The target was a DUF7668 domain-containing protein from Actinomycetota.

Target sequence: MGEHLIVLHSAARVCAGYSRHDAPSILMDGSSVARDTEHGRAITAQLARRHGTLEEAIAAGVFALGAAELSKGIRRQARAACEDYFYNRLGLTPSDELGGREEIAAALELMPDPMHRALEDIVELVVDGDYEELRVVSRNRLAVEDLRRRVEDDCPESLVLAPREIYRVEAIAKSEDPDVSGWAFFLELWTETGPARLHIEGELEESGERYTATLNDILP

Starting minibinder sequence: PSNEERLEQQQQEAMQELLDLIEYAENTPENFDRMFFILAVLYQVDGISNKTYARALFRIKRKMR

Modelled complex:
């Protein structure tokens, strides 16, 4: 048995007056991290939905209960409890935006600024939807429209630049030329509510005093 | 137990499972998928900090090599 918050915590926590202690919840069978249980099925379905506005987050939570096969009566009660808590008790509006950026507190070692900037340039192309330029810096056979679909079909929420702490590389032996250094990167894309379900991966090369990032793939 | 106590216990159990997988699990696609799923739940449902999330993600990615 696990406690299931009907509205996703990462979405609701930006709401003025929100308390996870007071927020509507329901007991569900299984563990939140066990996909083949009632609770895990609800969580899985909820994480796949949009949470951009308060009404979307409530709808996502109610949808998740349906995916866990809870009755229509229970789902109606859950929706009513959420509307009472968020709209009546907290005084919030259905269209209130739940987008919010949290800065990651710095306790991680950061990569050197020039390497970070090269990777951030790639991320910014994805964030800005500049798929023409993204294709220019890609080492793959995807057309511009394929790049667009991979991003927009799998991440309907607006992307933002990832926190600096997420940027990191792994050194690789990638060339028989001893004057060329290589690094691999694997970066999660970010939304205003936290990490997206998409990653970018590729390589960072140092040649002389410059860093050049190349995108290899965009993956869920 | 109260709702808050259950939520805290769930978070502790999920974190321990993730740490055990990182430390001891075989490097299979199924195990990495499970690690990423648990990490997503910890972040989105349990509300672990961005710093904690980033450190766990780094360890998973490190293990994937």
């Amino acid at each position: 048995m696990g406690e299931h918050l009907i509205v996703l915590h990462s979405a609701a926590r930006v709401c003025a007056g929100y308390s996870r202690h007071d927020a509507p919840s329901i007991l569900m069978d299984g563990s939140s991290v066990a996909r083949d249980t009632e609770h895990g099925r609800a969580i899985t379905a909820q994480l796949a939905r949009r949470h951009g506005t308060l009404e979307e987050a409530i709808a996502a939570g109610v949808f998740a209960l349906g995916a866990a096969e809870l009755s229509k009566g229970i789902r109606r009660q859950a929706r009513a409890a959420c509307e009472d808590y968020f709209y009546n008790r907290l005084g919030l509006t259905p269209s209130d935006e739940l987008g919010g950026r949290e800065e990651i507190a710095a306790a991680l070692e950061l990569m050197p600024d020039p390497m970070h900037r090269a990777l951030e340039d790639i991320v910014e192309l994805v964030v800005d939807g500049d798929y023409e330029e993204l294709r220019v810096v890609s080492r793959n056979r995807l057309a511009v429209e394929d790049l667009r679909r991979r991003v927009e079909d799998d991440c309907p929420e607006s992307l933002v630049l990832a926190p600096r702490e997420i940027y990191r590389v792994e050194a690789i032996a990638k060339s028989e030329d001893p004057d060329v250094s290589g690094w691999a990167f694997f970066l999660e894309l970010w939304t205003e509510t936290g990490p997206a379900r998409l990653h970018i991966e590729g390589e960072l090369e140092e040649s002389g005093e410059r860093y050049t990032a190349t995108l290899n793939d965009i993956l869920p | 137990p109260s709702n808050e106590e259950r939520l805290e216990q769930q978070q502790q159990e999920a974190m321990q499972e993730l740490l055990d997988l990182i430390e001891y699990a075989e490097n299979t696609p199924e195990n990495f998928d499970r690690m990423f799923f648990i990490l997503a739940v910890l972040y989105q449902v349990d509300g672990i900090s961005n710093k904690t999330y980033a450190r766990a993600l780094f360890r998973i990615k490190r293990k994937m090599r």

All structures and binding outcomes described here were computed from modeled complexes, not measured.

## Round 1: Q10M

In the model, Q10M left the binder far worse at binding the target. Q10, in the binder's first helix, had rested against target G2 and E3 and hydrogen-bonded to the E3 backbone. Methionine lacks the amide for that bond, a plausible cause, although the variant could not be reliably placed on the target. The starting design remained the template, the best design so far.

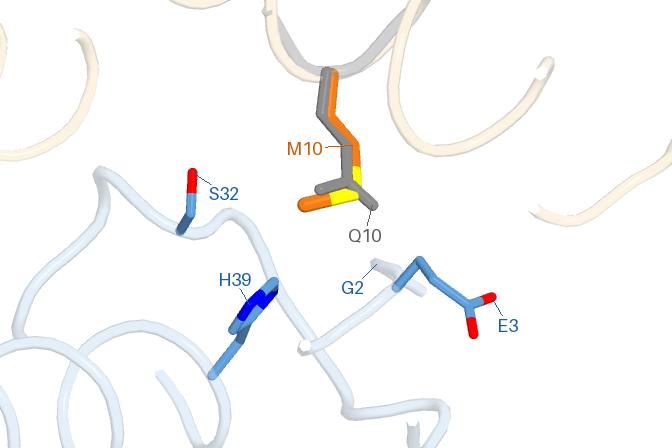
Q10M laid onto the earlier pose near target G2, E3, S32 and H39, with the old side chain gray, the new one orange and target residues blue. Each close-up shows one of several predicted models, with close polar atoms joined by dashes; a bond that most other predictions lack is treated as absent in the text.

## Round 2: R34Q+Q44D

With R34Q+Q44D, predicted affinity rose. In the second helix, Q34 preserved the hydrogen bond to the backbone of target V33. D44 kept glutamine's contacts with target L8, S10 and L47, adding a backbone hydrogen bond with H9 and a salt bridge with R101. The pose shifted, and binder N50 gained hydrogen bonds to target K174 and E176. The new charge pair may have helped, but neither substitution was tested alone. This variant became the template.

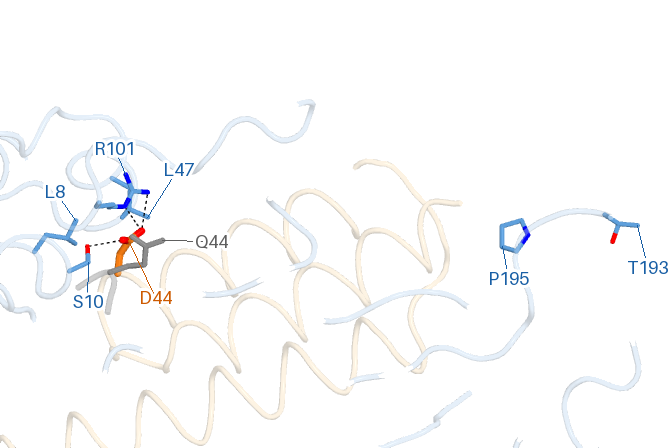
Q44D with target L8, S10, L47 and R101.

## Round 3: L7Y+F58E

Relative to the template, L7Y+F58E made the predicted interaction neither stronger nor weaker. Y7 added target L5 to leucine's partners, E3 and R20. In the third helix, E58 gave up phenylalanine's packing against target F186, L187, E188 and H199. As the pose shifted, binder F32 and F36 found new contacts, so gains may have offset losses. The template was retained.

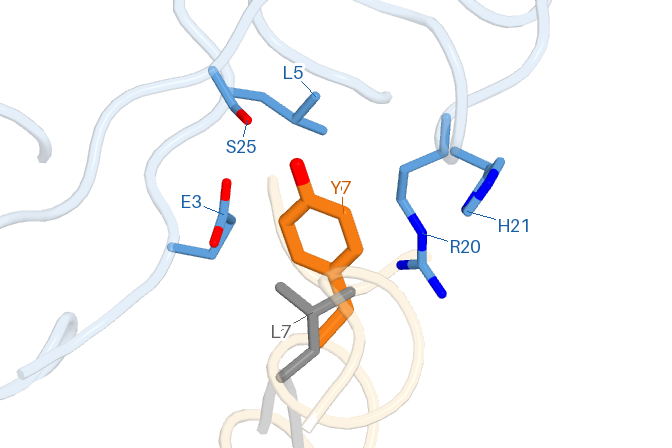
L7Y with target E3, L5 and R20.

## Round 4: Y43D+R55E

Y43D+R55E appeared to leave the binder worse at binding in the model and was discarded. D43 lost tyrosine's hydrogen bond to target R13. R55 had lain against target F186 and paired with E201, whereas E55 found no lasting partner, perhaps repelled by that glutamate. The pose also moved, breaking the bridge from binder D44 to target R101. Either substitution could have been responsible.

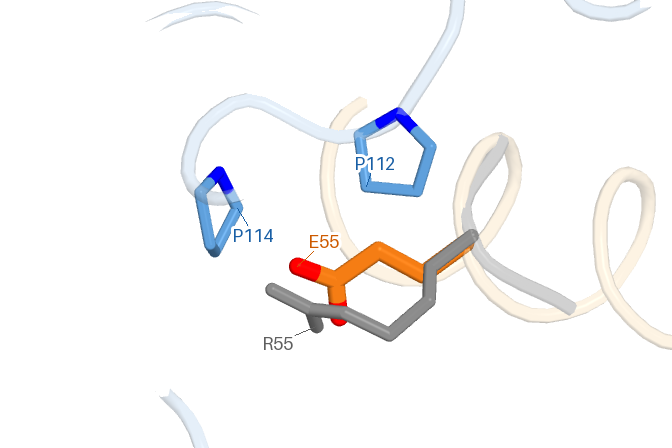
R55E near target P112 and P114, with the old binder laid onto the new pose.

## Round 5: L7Q+F37L

The binder was modified by L7Q+F37L, and its predicted affinity fell sharply. Q7 only grazed target E3 and no longer reached R20. L37 still met target V33 and R35 but lost the ring's contacts with I43 and T44. Neighboring first-helix contacts loosened too. Both substitutions removed nonpolar surface, a likely cost, and neither was kept.

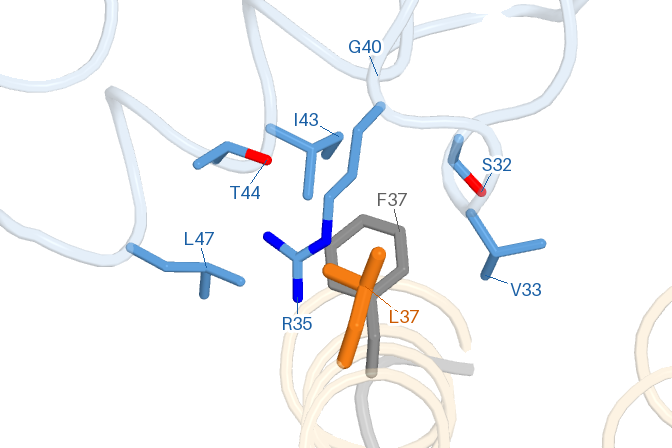
F37L with target V33, R35, I43 and T44.

## Round 6: E4L+Q10R

E4L+Q10R made the predicted interaction much weaker than the template's and was dropped. L4 lost glutamate's contact with target H21. R10 forfeited the backbone hydrogen bond to target E3 and brought positive charge near target R20, while binder R6 lost its salt bridge to E3. Together with round 1, this suggested a need for glutamine at position 10, though E4L may have contributed.

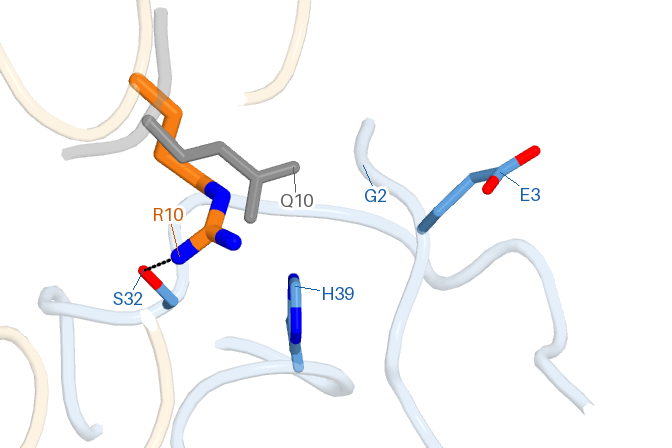
Q10R with target G2, E3, S32 and H39.

## Round 7: V41T+I48K

In the model, V41T+I48K left the binder far poorer at binding, and the template stood. Binder V41 had nestled against target V33, while loop residue I48 had no consistent partner. Threonine's hydroxyl might suit that nonpolar contact badly, or lysine might disturb the binder's fold. No dependable pose emerged to distinguish these possibilities.

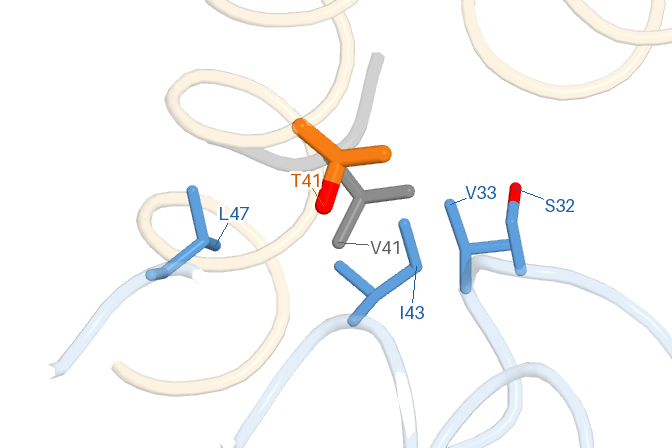
V41T with target S32, V33, I43 and L47.

## Round 8: I38M

With I38M, predicted affinity fell. Methionine touched target V33 as isoleucine had, but binder D33 and Q34 lost hydrogen bonds to target R35 and V33. Some new contacts formed nearby, yet the longer, flexible side chain may have seated the second helix less well. Isoleucine was retained.

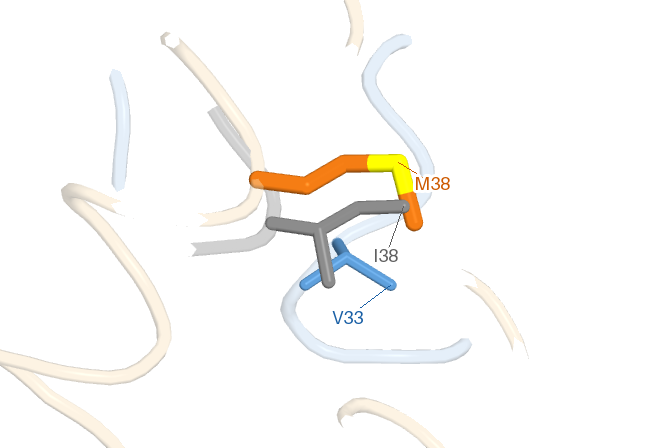
I38M with target V33.

## Round 9: D46Y

Relative to the template, D46Y made the predicted interaction much stronger. The backbone at this second-helix position still hydrogen-bonded to target R20, while tyrosine now both packed against target S32 and hydrogen-bonded to it. Binder N3 also gained a hydrogen bond to target S25, and binder E4 a salt bridge with R20. A ring with a polar tip probably engaged surface that the short aspartate had left unused. This variant became the template.

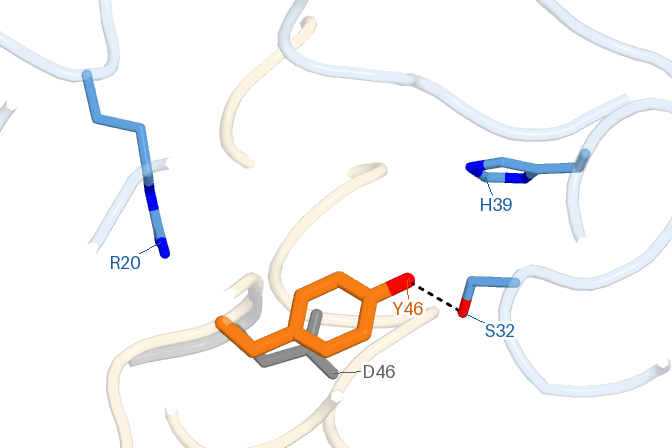
D46Y with target R20, S32 and H39.

## Round 10: Y43Q

Y43Q appeared to leave the modeled binder no better or worse at binding and was not adopted. Glutamine lost the hydrogen bond to target R13 and merely brushed S10. That bond therefore seemed dispensable, which cast more suspicion on R55E in round 4, although aspartate at position 43 could have carried its own penalty.

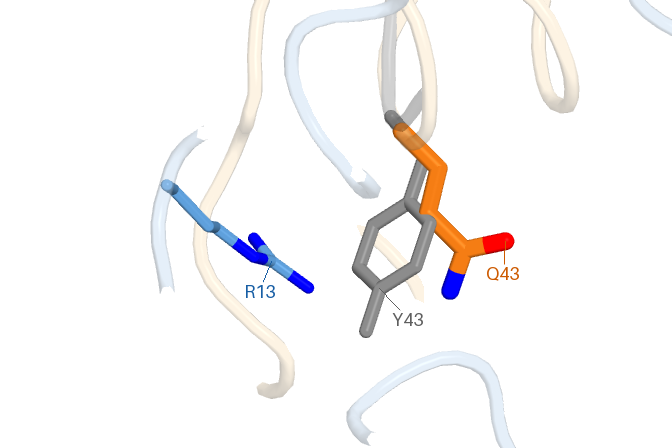
Y43Q with target R13.

## Round 11: E4K

The binder was modified by E4K, and its predicted affinity held steady. Lysine gave up the salt bridge to target R20 and leaned against H21, while binder N3 switched its hydrogen bond from target S25 to E3. Tolerance of a charge reversal suggested that the bridge contributed little. The template was unchanged.

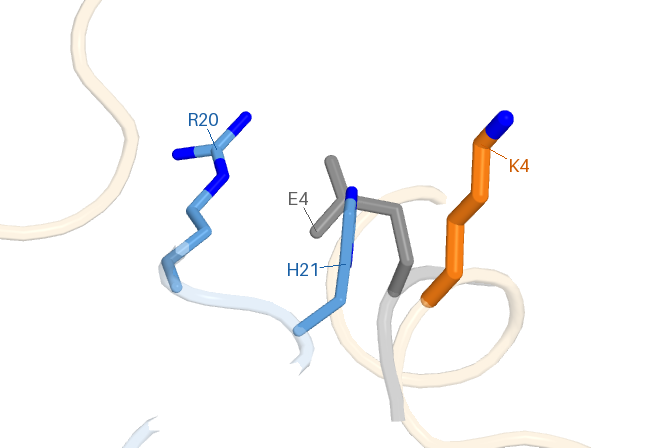
E4K with target R20 and H21.

## Round 12: N50P+A54G

N50P+A54G made the predicted interaction neither stronger nor weaker, so the template stayed. In the third helix, P50 lost asparagine's hydrogen bonds to target K174 and E176, and G54 lost alanine's contact with F186. Binder Y43 and L57 picked up packing elsewhere, but the contacts did not clearly explain why these losses cost so little.

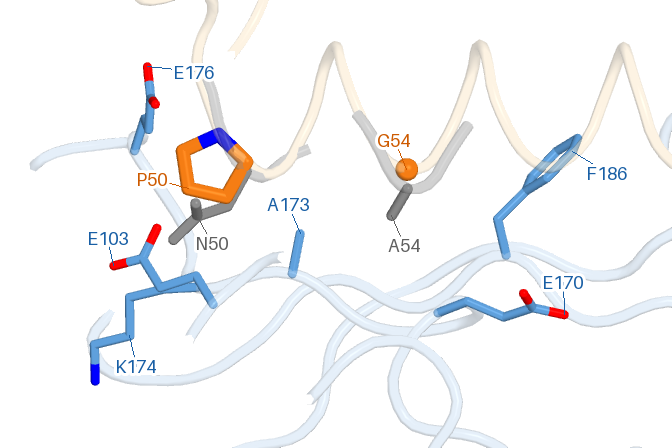
N50P+A54G with target K174, E176 and F186.

## Round 13: Q10K+D44H

In the model, Q10K+D44H left the binder much worse at binding and was rejected. K10 lost the hydrogen bond to target E3 and scarcely reached M1 and G2. H44 preserved contacts with target L8, S10 and L47 but lost the R101 salt bridge and the H9 backbone bond. The result fitted the earlier changes at position 10 without clearing histidine of blame.

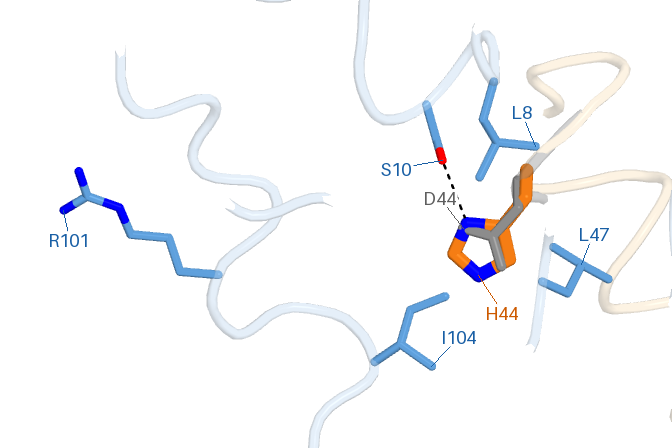
D44H with target L8, S10, L47 and R101.

## Round 14: R62M

With R62M, predicted affinity held steady. Methionine still lay against target E188 but lost arginine's salt bridge to it and the hydrogen bonds to H199 and the P220 backbone. Such polar bonds compete with water, which may explain their small net value here. The substitution was not kept.

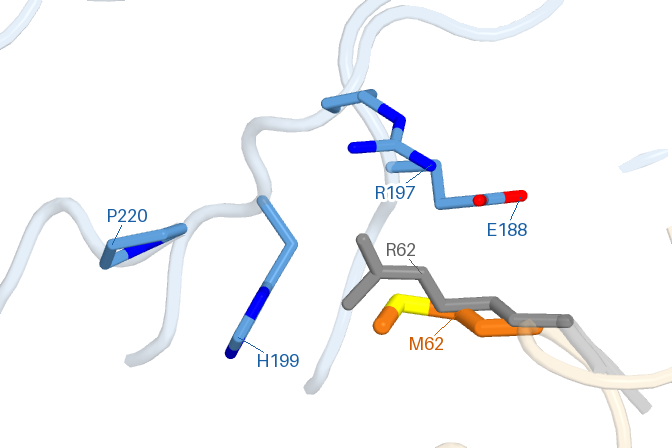
R62M with target E188, H199 and P220.

## Round 15: K51R

Relative to the template, K51R left the predicted interaction about as strong. Arginine kept lysine's contact with target A184 and added a salt bridge to E203. Again, a third-helix charge pair seemed to count for little, and the template stood.

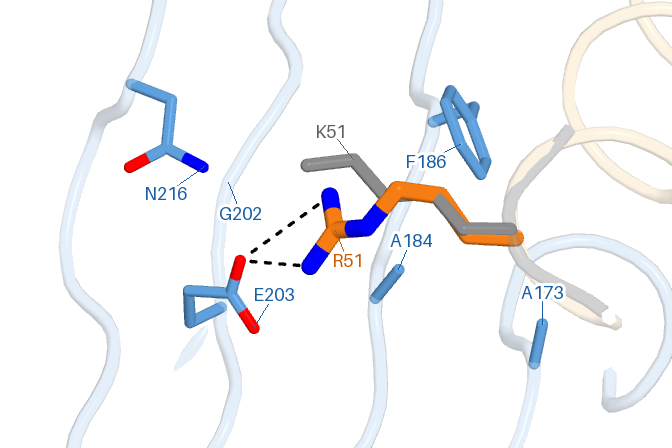
K51R with target A184 and E203.

## Round 16: V41L+F58V

V41L+F58V appeared to leave the modeled binder worse at binding and was set aside. L41 reached beyond target V33 to S32 and I43, while V58 lost phenylalanine's packing around target F186. Binder N50 also parted from target E176. Because losing F58 had been tolerated alongside L7Y, the missing ring was an uncertain explanation, and leucine's extra bulk may have mattered.

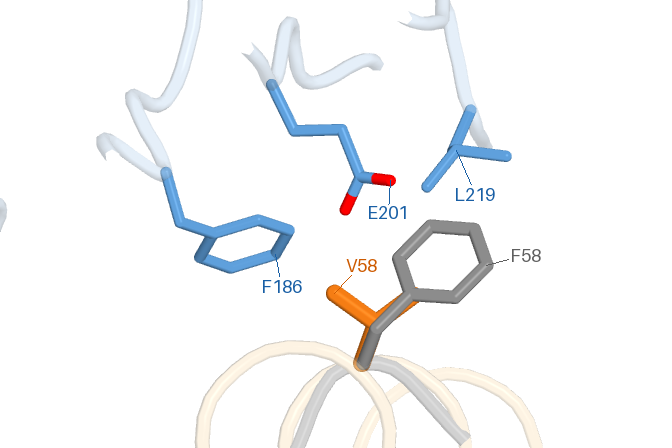
F58V near target F186, E201 and L219, with the old binder laid onto the new pose.

## Round 17: F37Q+V45F

The binder was modified by F37Q+V45F, and its predicted affinity fell. Q37 only skimmed target T44, abandoning V33, R35 and I43. F45 added target H4, L5 and L8 to valine's contact with I43. As in round 5, removing the ring at position 37 accompanied a decline, though F45 may also have crowded its neighbors. The template was retained.

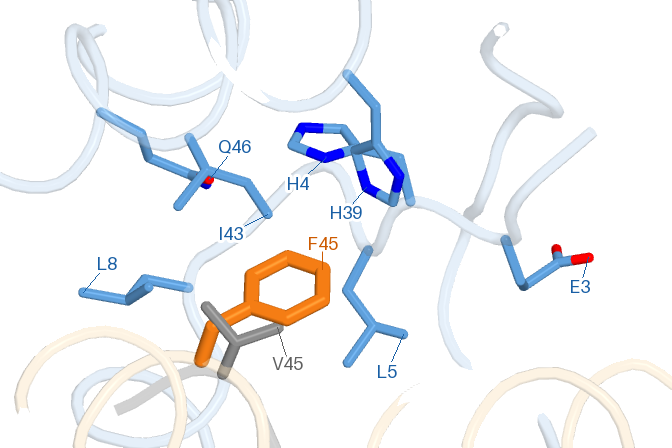
V45F with target H4, L5, L8 and I43.

## What the predictions favor

The best design was the round 9 template, carrying R34Q+Q44D+D46Y. It was predicted to bind far better than the starting design, with a confidently modeled interface.

Final sequence: PSNEERLEQQQQEAMQELLDLIEYAENTPENFDQMFFILAVLYDVYGISNKTYARALFRIKRKMR

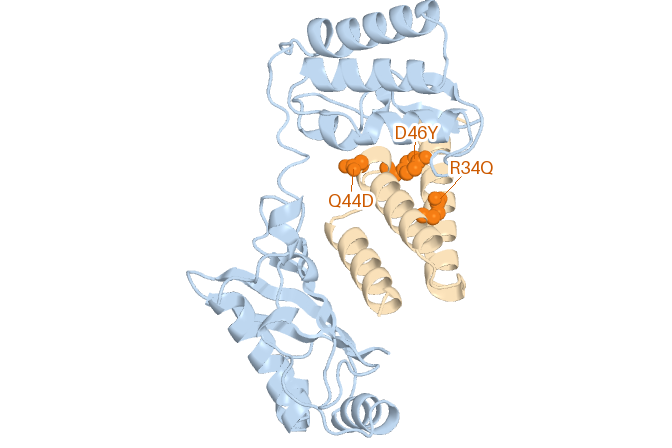
The final complex, with the target pale blue, the binder pale orange and side chains that differ from the start as orange spheres.

The predictions favored glutamine at binder position 10, bonded to the backbone of target E3, and tyrosine at 46, against target S32. Around target V33, they favored an aromatic ring at 37 and compact, branched nonpolar residues at 38 and 41. Aspartate at 44 facing target R101, arginine at 55 facing E201, and a nonpolar or aromatic residue at 7 also looked useful. The evidence for positions 7, 37, 41, 44 and 55 came only from paired substitutions.

Binder positions 4, 43, 50, 51, 54 and 62 tolerated some changes, so an added or lost polar bond was a poor guide by itself. The predictions argued against replacing Q10 or putting methionine at 38 and, more tentatively, against shrinking F37, adding polarity beside target V33, or placing an acid opposite target E201.